# Shaping an antibody against a DUF3606 protein

The target is a DUF3606 domain-containing protein from Sphaerotilaceae, or possibly one domain of it. Its site combines helical surfaces, around H28 and F29 and from V47 to D56, with loops near P10 and A59.

Target sequence: MTPDIPPPAPDETIDVHDDAALQRWAEHFGVTPSQIEEAVQAAGPQVRDVQSHLLDQGASAGAG

Starting antibody Fv: VH: DVQLVESGGGLVQPGGSLRLSCTVSGISVSSGPMTWVRQAPGKGLEYIGYINTGGSTGYADSVKGRFTISKDTSKNTVYLQMNSLRAEDTAVYYCARLELGDLALGLWGQGTLVTVSS VL: DIQMTQSPSTLSASVGDRVTITCQSSQNITGPLVLSWYQQKPGKAPKLLIYWTSYLQSGVPSRFSGSGSGTEFTLTISSLQPDDFATYYCAGLDLFGFWTFGQGTKLEIK

The predicted pose of the binder on its target:
Amino acid sequence: MTPDIPPPAPDETIDVHDDAALQRWAEHFGVTPSQIEEAVQAAGPQVRDVQSHLLDQGASAGAG
Amino acid sequence: DVQLVESGGGLVQPGGSLRLSCTVSGISVSSGPMTWVRQAPGKGLEYIGYINTGGSTGYADSVKGRFTISKDTSKNTVYLQMNSLRAEDTAVYYCARLELGDLALGLWGQGTLVTVSS
Amino acid sequence: DIQMTQSPSTLSASVGDRVTITCQSSQNITGPLVLSWYQQKPGKAPKLLIYWTSYLQSGVPSRFSGSGSGTEFTLTISSLQPDDFATYYCAGLDLFGFWTFGQGTKLEIK
Repeated sequence: MTPDIPPPAPDETIDVHDDAALQRWAEHFGVTPSQIEEAVQAAGPQVRDVQSHLLDQGASAGAG
Repeated sequence: DVQLVESGGGLVQPGGSLRLSCTVSGISVSSGPMTWVRQAPGKGLEYIGYINTGGSTGYADSVKGRFTISKDTSKNTVYLQMNSLRAEDTAVYYCARLELGDLALGLWGQGTLVTVSS
Repeated sequence: DIQMTQSPSTLSASVGDRVTITCQSSQNITGPLVLSWYQQKPGKAPKLLIYWTSYLQSGVPSRFSGSGSGTEFTLTISSLQPDDFATYYCAGLDLFGFWTFGQGTKLEIK
């Protein structure tokens, strides 16, 4: 039995200066790395703030 | 404190139109997304659509093309324009506020009843 | 679209019981799913209980808790009180602002 990968915690932070982490977060949200960088700059690095920003900006389904 | 108050519900014939209002006090309609949810008598909750802070909208397939969400920031009010109404649109209509950061519907109005019947 | 399936549809229980309601999301998720739980009494608007799967909304009694990961989530009431007889909904929010509600679980007094 393989454990499921848990969803990120809302207070987890995204390090936009770590290129590998940035790419993984971009894949997680189905957006581009630039969209993650913009979201962190606008709303701060916490997952809940990044996700709230992406949602309120209308990130498209096709970005993934 | 923060209140959401829906109004404009009533009896309407099939094929008719009706506009609902959600008047918000205590916070700005422009500081977070606003959501419409309905509940047919004896049934569960059904998402209708939203309007985000920038005025972009999205809709559930069941209402797309017939319903339109808009807002008037000067009146701090969100509208649901309902056209081409059908019997299955009969429901209590709620507006609710998505709390950014929490990503949940933390604030709800009392609801307004729309009955679509001949 | 996300599908949310609750079980059971109806639950009969007594005051003091521990009850658990399960919510399962479909596997067709286009982005991260954020899950919340709501309580609704007849004639009233729904009330938020739990957000981000396990975070208790302010003013909600601590006997309520949420957990889950992947596609399976639970709401637990550790010791059922008379005020807890209501209908409970899980809801998933996707990145596009779409909500999908479970069909509801009616919790009835035995």

Numbering is sequential along each chain. Antibody residues are marked heavy or light, and unmarked residues are the target's. All structures and outcomes come from a prediction model and its interface score, with no experiment behind them. Each variant is built on the best design so far, the parent, and its substitutions are kept only if it is superior.

## CDR-L2, CDR-L3 and CDR-H3

Q: Light Y55, in CDR-L2, rests against P10. What does light Y55→M do?

A: It is expected to reduce affinity sharply, and the model cannot place the antibody reliably. A flat aromatic ring probably suits proline better than a flexible chain does.

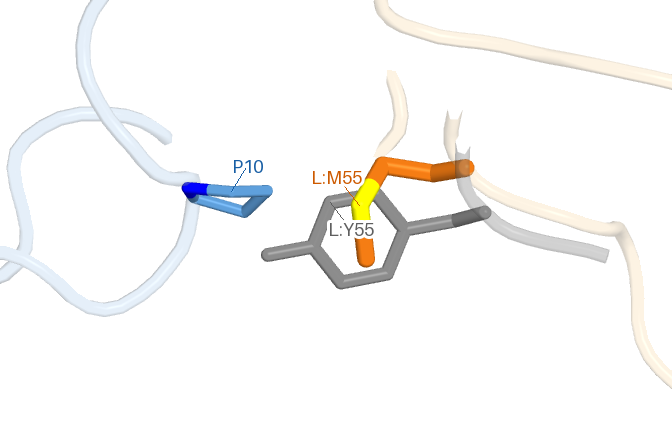
Light Y55→M near P10, with the old side chain gray, the new one orange and the target blue. The close-ups each come from a single predicted structure, whose polar contacts are dashed; a bond that most other predictions lack is treated as absent in the text.

Q: Light F96, in CDR-L3, lies against A59, S60 and A61. How does light F96→K fare?

A: This variant is inferior by the score. Lysine only grazes A59, G62 and A63. These small, uncharged residues likely favor a broad ring over a charged tip.

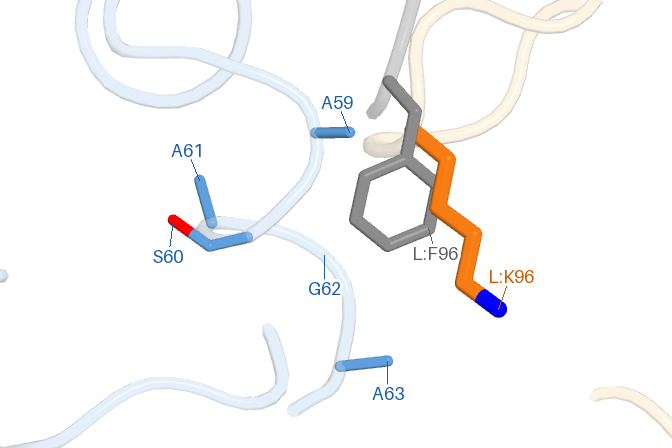
Light F96→K beside target residues A59 to A63.

Q: Heavy L100, in CDR-H3, contacts S52. What follows from heavy L100→V?

A: Affinity is expected to fall. Valine hardly reaches S52, suggesting that it is too short. Elsewhere, light P32 trades packing on Q51 for a backbone hydrogen bond, and light F96 loses A59.

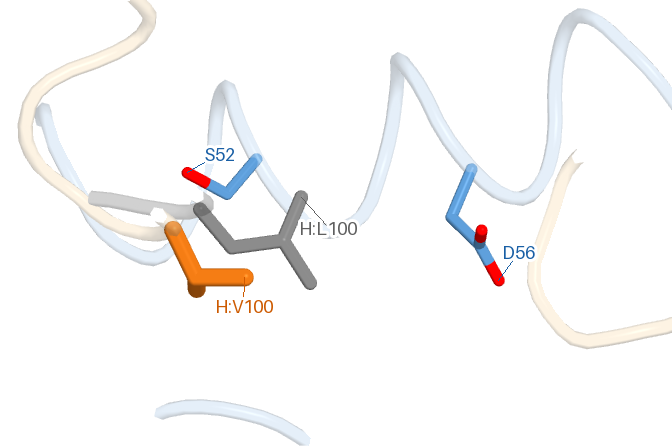
Heavy L100→V with S52 and D56.

Q: Heavy L98 contacts L55, the backbone of heavy G101 hydrogen-bonds to S52, and light D94 brushes L55. What about heavy L98→D + heavy G101→Y + light D94→W?

A: The combination is far inferior by the score and yields no dependable pose. Charge beside L55 or bulk in place of glycine could be responsible, but the effects cannot be separated.

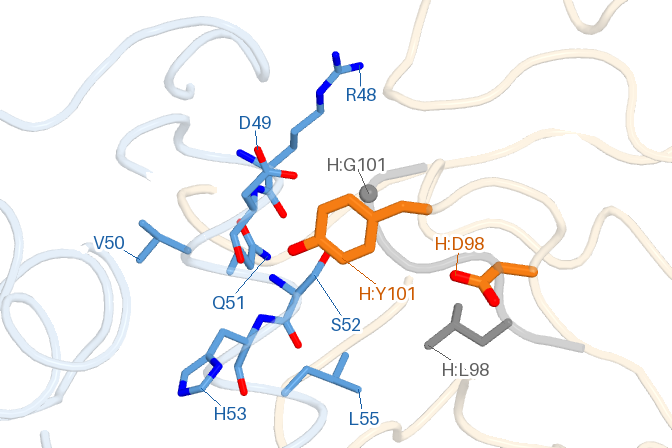
Heavy G101→Y + heavy L98→D near R48, S52 and L55, with the variant laid onto the parent's pose.

Q: Light D94, in CDR-L3, only skims L55. How does light D94→E compare?

A: It is expected to reduce affinity, and the pose becomes uncertain. The charge is unchanged, and so faint a contact does not explain the loss.

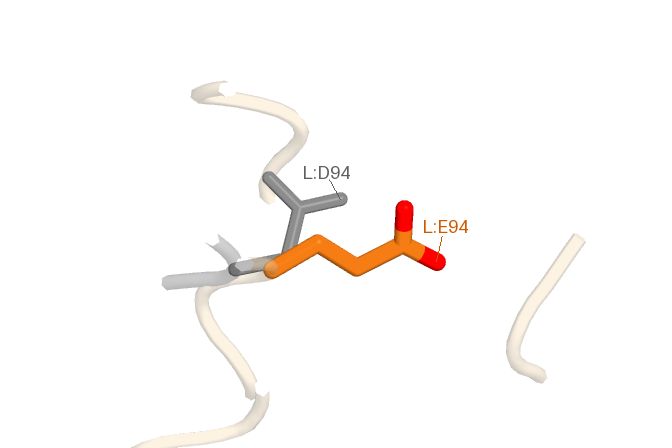
Light D94→E, with no target residue close enough to draw.

## CDR-L1 and the heavy-chain loops

Q: Heavy L100 contacts S52, light G31 in CDR-L1 has no stable partner, and light L93 contacts L55. What comes of heavy L100→F + light G31→Y + light L93→V?

A: This set is expected to enhance affinity and becomes the parent. Light Y31 nestles against P8, W25, H28, F29 and V47, hydrogen-bonding to E12 and the A9 backbone. Heavy F100 spans S52 and D56, while light V93 loses touch with the target. Light W52 gains P8 and A9, and light P32 exchanges packing on H28 and Q51 for a backbone hydrogen bond to Q51.

Tyrosine plausibly suits this pocket because its ring meets nonpolar surfaces while its hydroxyl finds polar partners, though no substitution can be credited alone.

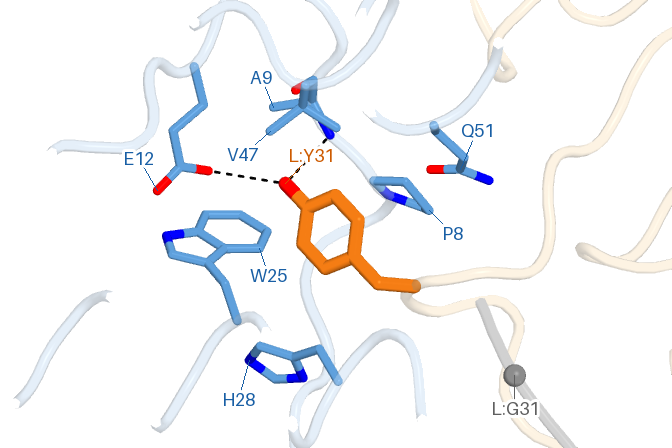
Light G31→Y among P8, A9, E12, W25, H28 and V47, with the old binder laid onto the new pose.

Q: Heavy Y50, in CDR-H2, brushes A63. What does heavy Y50→H do?

A: It is superior by the score and joins the parent. Histidine makes no lasting target contact, so the contacts leave this gain unexplained.

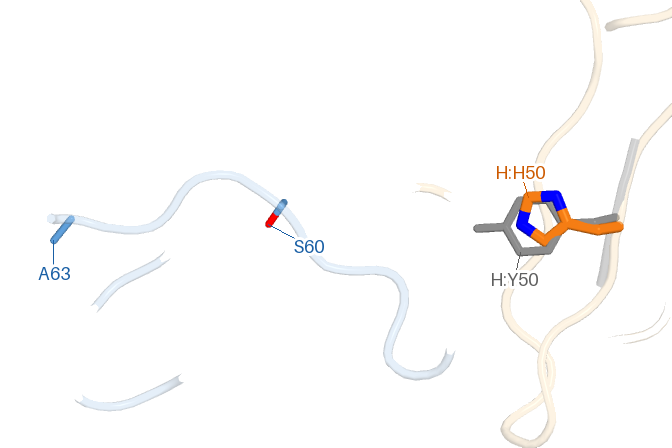
Heavy Y50→H near S60 and A63.

## Around F29 and Q51

Q: Light P32, in CDR-L1, lies against F29, and its backbone hydrogen-bonds to Q51. How does light P32→S fare?

A: Expected affinity drops. Serine holds neither contact, and the pose shifts. Light T30 picks up P7 and light L95 moves from L54 to Q51, while a backbone hydrogen bond between light framework G70 and I5 disappears. Proline's rigidity may hold the loop in a useful shape.

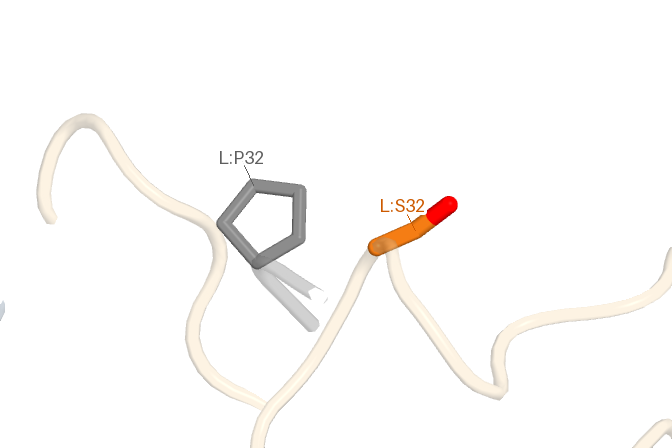
Light P32→S, with the old binder laid onto the new pose and no target residue within range.

Q: At the same position beside F29 and Q51, what about light P32→H?

A: By the score, it is inferior. Histidine finds no steady partner. Light Y31 gains a hydrogen bond to the I5 backbone, but the light G70 bond goes, as does the contact of light W52 with P8. A different ring apparently cannot replace proline's backbone constraint.

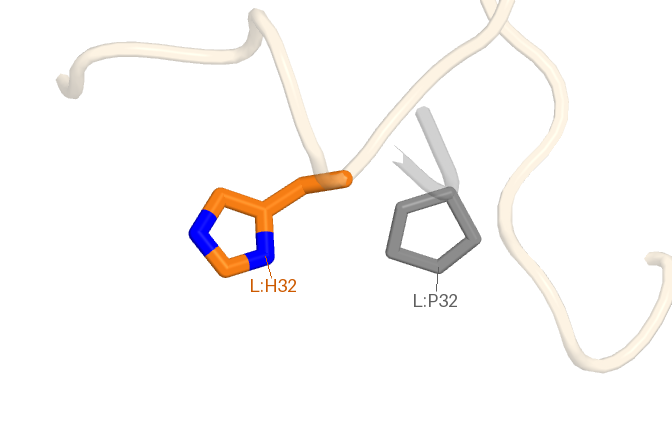
Light P32→H, with the old binder laid onto the new pose and no target residue nearby.

Q: Heavy N52 contacts D56, light Y31 fills the pocket by W25, and light L95 touches F29, L54 and A59. What follows from heavy N52→F + light Y31→D + light L95→T?

A: A large reduction in affinity is expected, and no reliable pose emerges. Aspartate would remove the ring and bring negative charge near E12, while threonine offers less nonpolar surface. Any of the three substitutions may contribute.

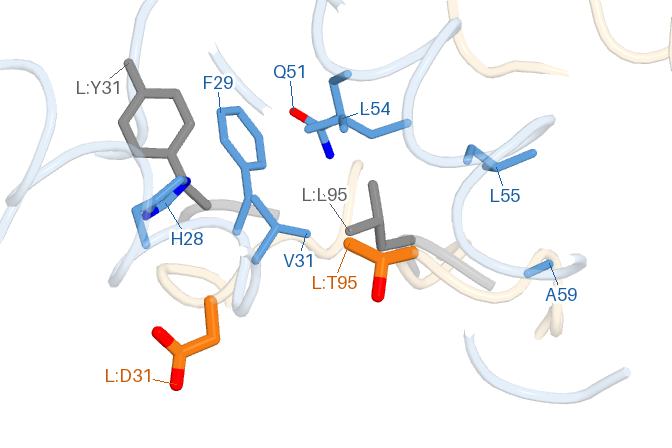
Light Y31→D + light L95→T near H28, F29, L54 and A59.

Q: Light P32 meets F29 and Q51 in the parent. What does light P32→L do?

A: It is expected to reduce affinity. Leucine makes no persistent contact, and although light L95 gains Q51, the light W52–P8 and light G70–I5 contacts vanish. Nonpolar character seems insufficient without proline's shape.

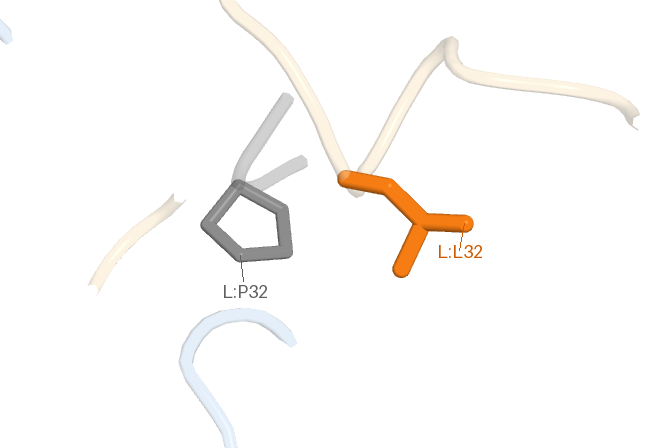
Light P32→L, with the old binder laid onto the new pose and no target residue close enough to show.

Q: Heavy L103 contacts Q51 and S52, light Y55 contacts P10, and light L95 touches F29, L54 and A59. How does heavy L103→F + light Y55→H + light L95→R compare?

A: It is greatly inferior by the score, with no trustworthy pose. Arginine in a nonpolar patch is one suspect, but crowding by phenylalanine or weaker packing on P10 could also matter.

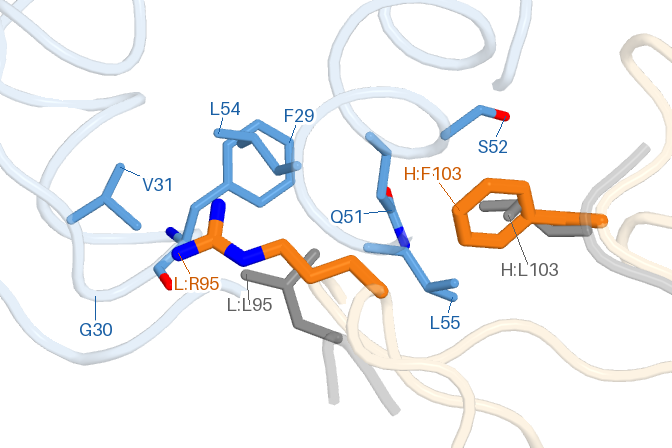
Light L95→R + heavy L103→F near F29, Q51, S52 and L54, with the variant laid onto the parent's pose.

## R48, D56 and the proline-rich loop

Q: Heavy D102, in CDR-H3, forms a salt bridge with R48. What comes of heavy D102→S?

A: Lower affinity is expected. Serine loses the bridge and gains no partner, suggesting that negative charge is useful here. The light W52–P8 and light G70–I5 contacts also go. They disappear after unrelated substitutions, so they may simply be fragile in the model.

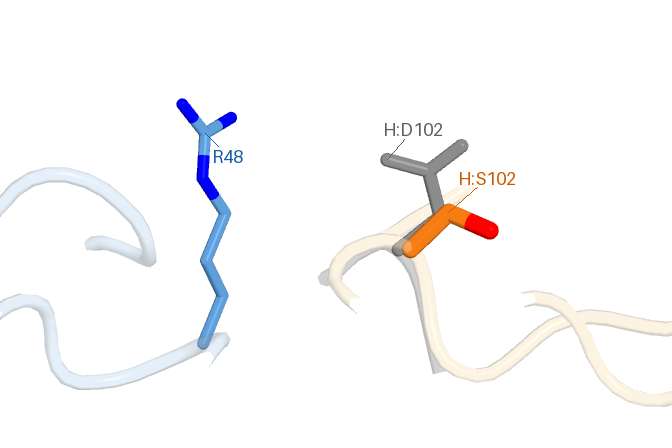
Heavy D102→S beside R48.

Q: Light Y55 still rests on P10. What about light Y55→R?

A: The variant is inferior by the score. Arginine keeps P10 and forms a salt bridge with D11, but sits near the like-charged R48, and the same two fragile contacts go. Repulsion and loss of the ring may outweigh the bridge.

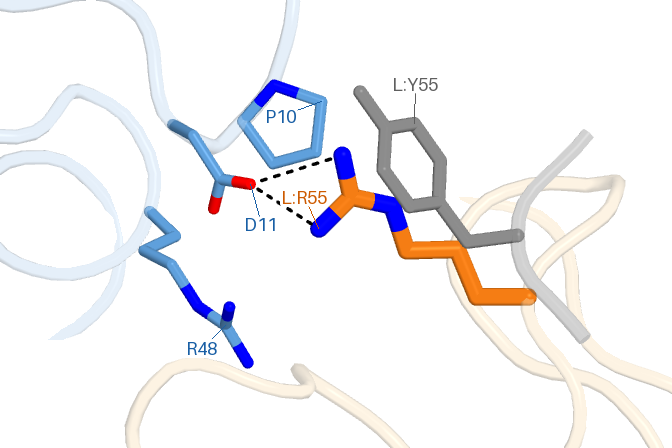
Light Y55→R with P10, D11 and R48.

Q: Heavy T53, in CDR-H2, packs against D56 and hydrogen-bonds to it through backbone and side chain. How does heavy T53→R fare?

A: It is expected to reduce affinity. Arginine keeps the packing and backbone bond but replaces the hydroxyl's bond with a salt bridge, and the fragile contacts are again absent. A compact hydrogen-bond donor may fit better than a long, mobile cation.

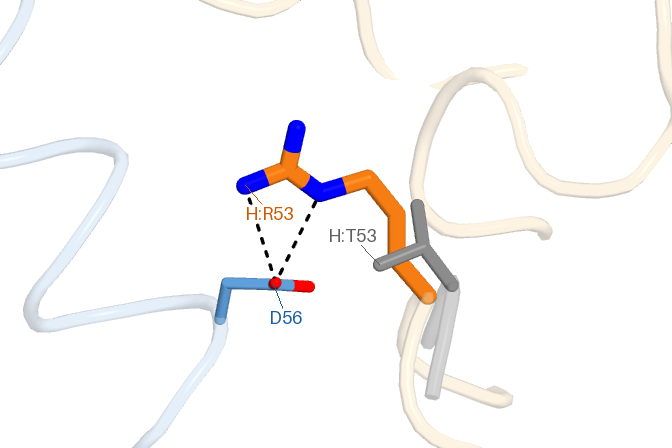
Heavy T53→R beside D56.

Q: Heavy F100 covers S52 and D56, light Y31 occupies its pocket, and light P32 meets F29 and Q51. What follows from heavy F100→T + light Y31→W + light P32→I?

A: The score marks this combination as inferior, and the pose shifts. Threonine scarcely reaches S52, and isoleucine has no stable partner. Tryptophan keeps P8, W25 and H28 but loses F29, V47 and tyrosine's hydrogen bonds. Each loss could contribute.

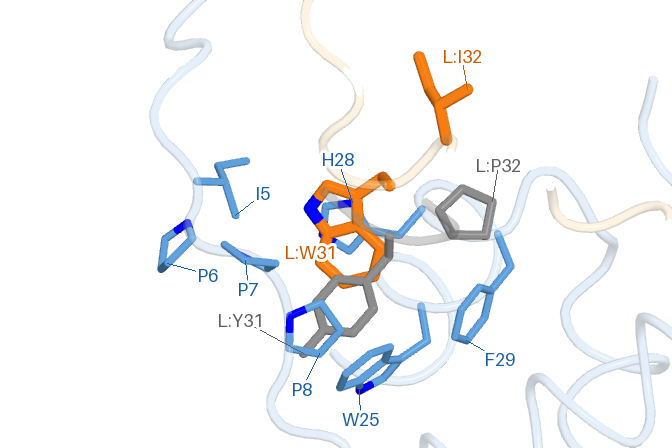
Light Y31→W + light P32→I near P8, W25, H28 and F29.

## The whole interface

The best design carries heavy Y50→H + heavy L100→F + light G31→Y + light L93→V. It is far superior to the start by the score, and its predicted interface is moderately confident.

Final sequence: VH: DVQLVESGGGLVQPGGSLRLSCTVSGISVSSGPMTWVRQAPGKGLEYIGHINTGGSTGYADSVKGRFTISKDTSKNTVYLQMNSLRAEDTAVYYCARLEFGDLALGLWGQGTLVTVSS VL: DIQMTQSPSTLSASVGDRVTITCQSSQNITYPLVLSWYQQKPGKAPKLLIYWTSYLQSGVPSRFSGSGSGTEFTLTISSLQPDDFATYYCAGVDLFGFWTFGQGTKLEIK

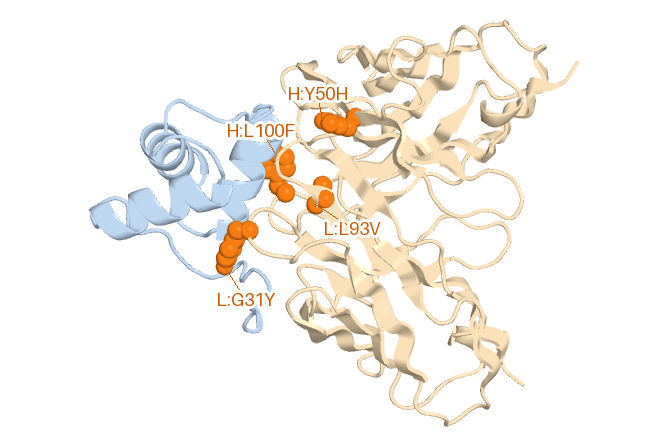
The final complex, with the target pale blue, the binder pale orange and side chains that differ from the start as orange spheres.

The predictions favor tyrosine at light 31 for the pocket by W25 and phenylalanine at heavy 100 over S52 and D56, though these arrived together. They favor proline at light 32, tyrosine at light 55 against P10, and phenylalanine at light 96 against A59 and S60. Polar contacts come from heavy D102 at R48, heavy T53 at D56 and the backbone of heavy G101. Heavy H50 and light D94 are preferred for unclear reasons.

Light W52 covers P8 to P10, V47 and R48, while light L95, heavy L98 and heavy L103 supply nonpolar packing along the helix. None of these was varied alone.

The predictions argue against replacing light P32, shortening heavy 100, removing the charge facing R48, or trading close packing for lysine or arginine, even when a salt bridge results.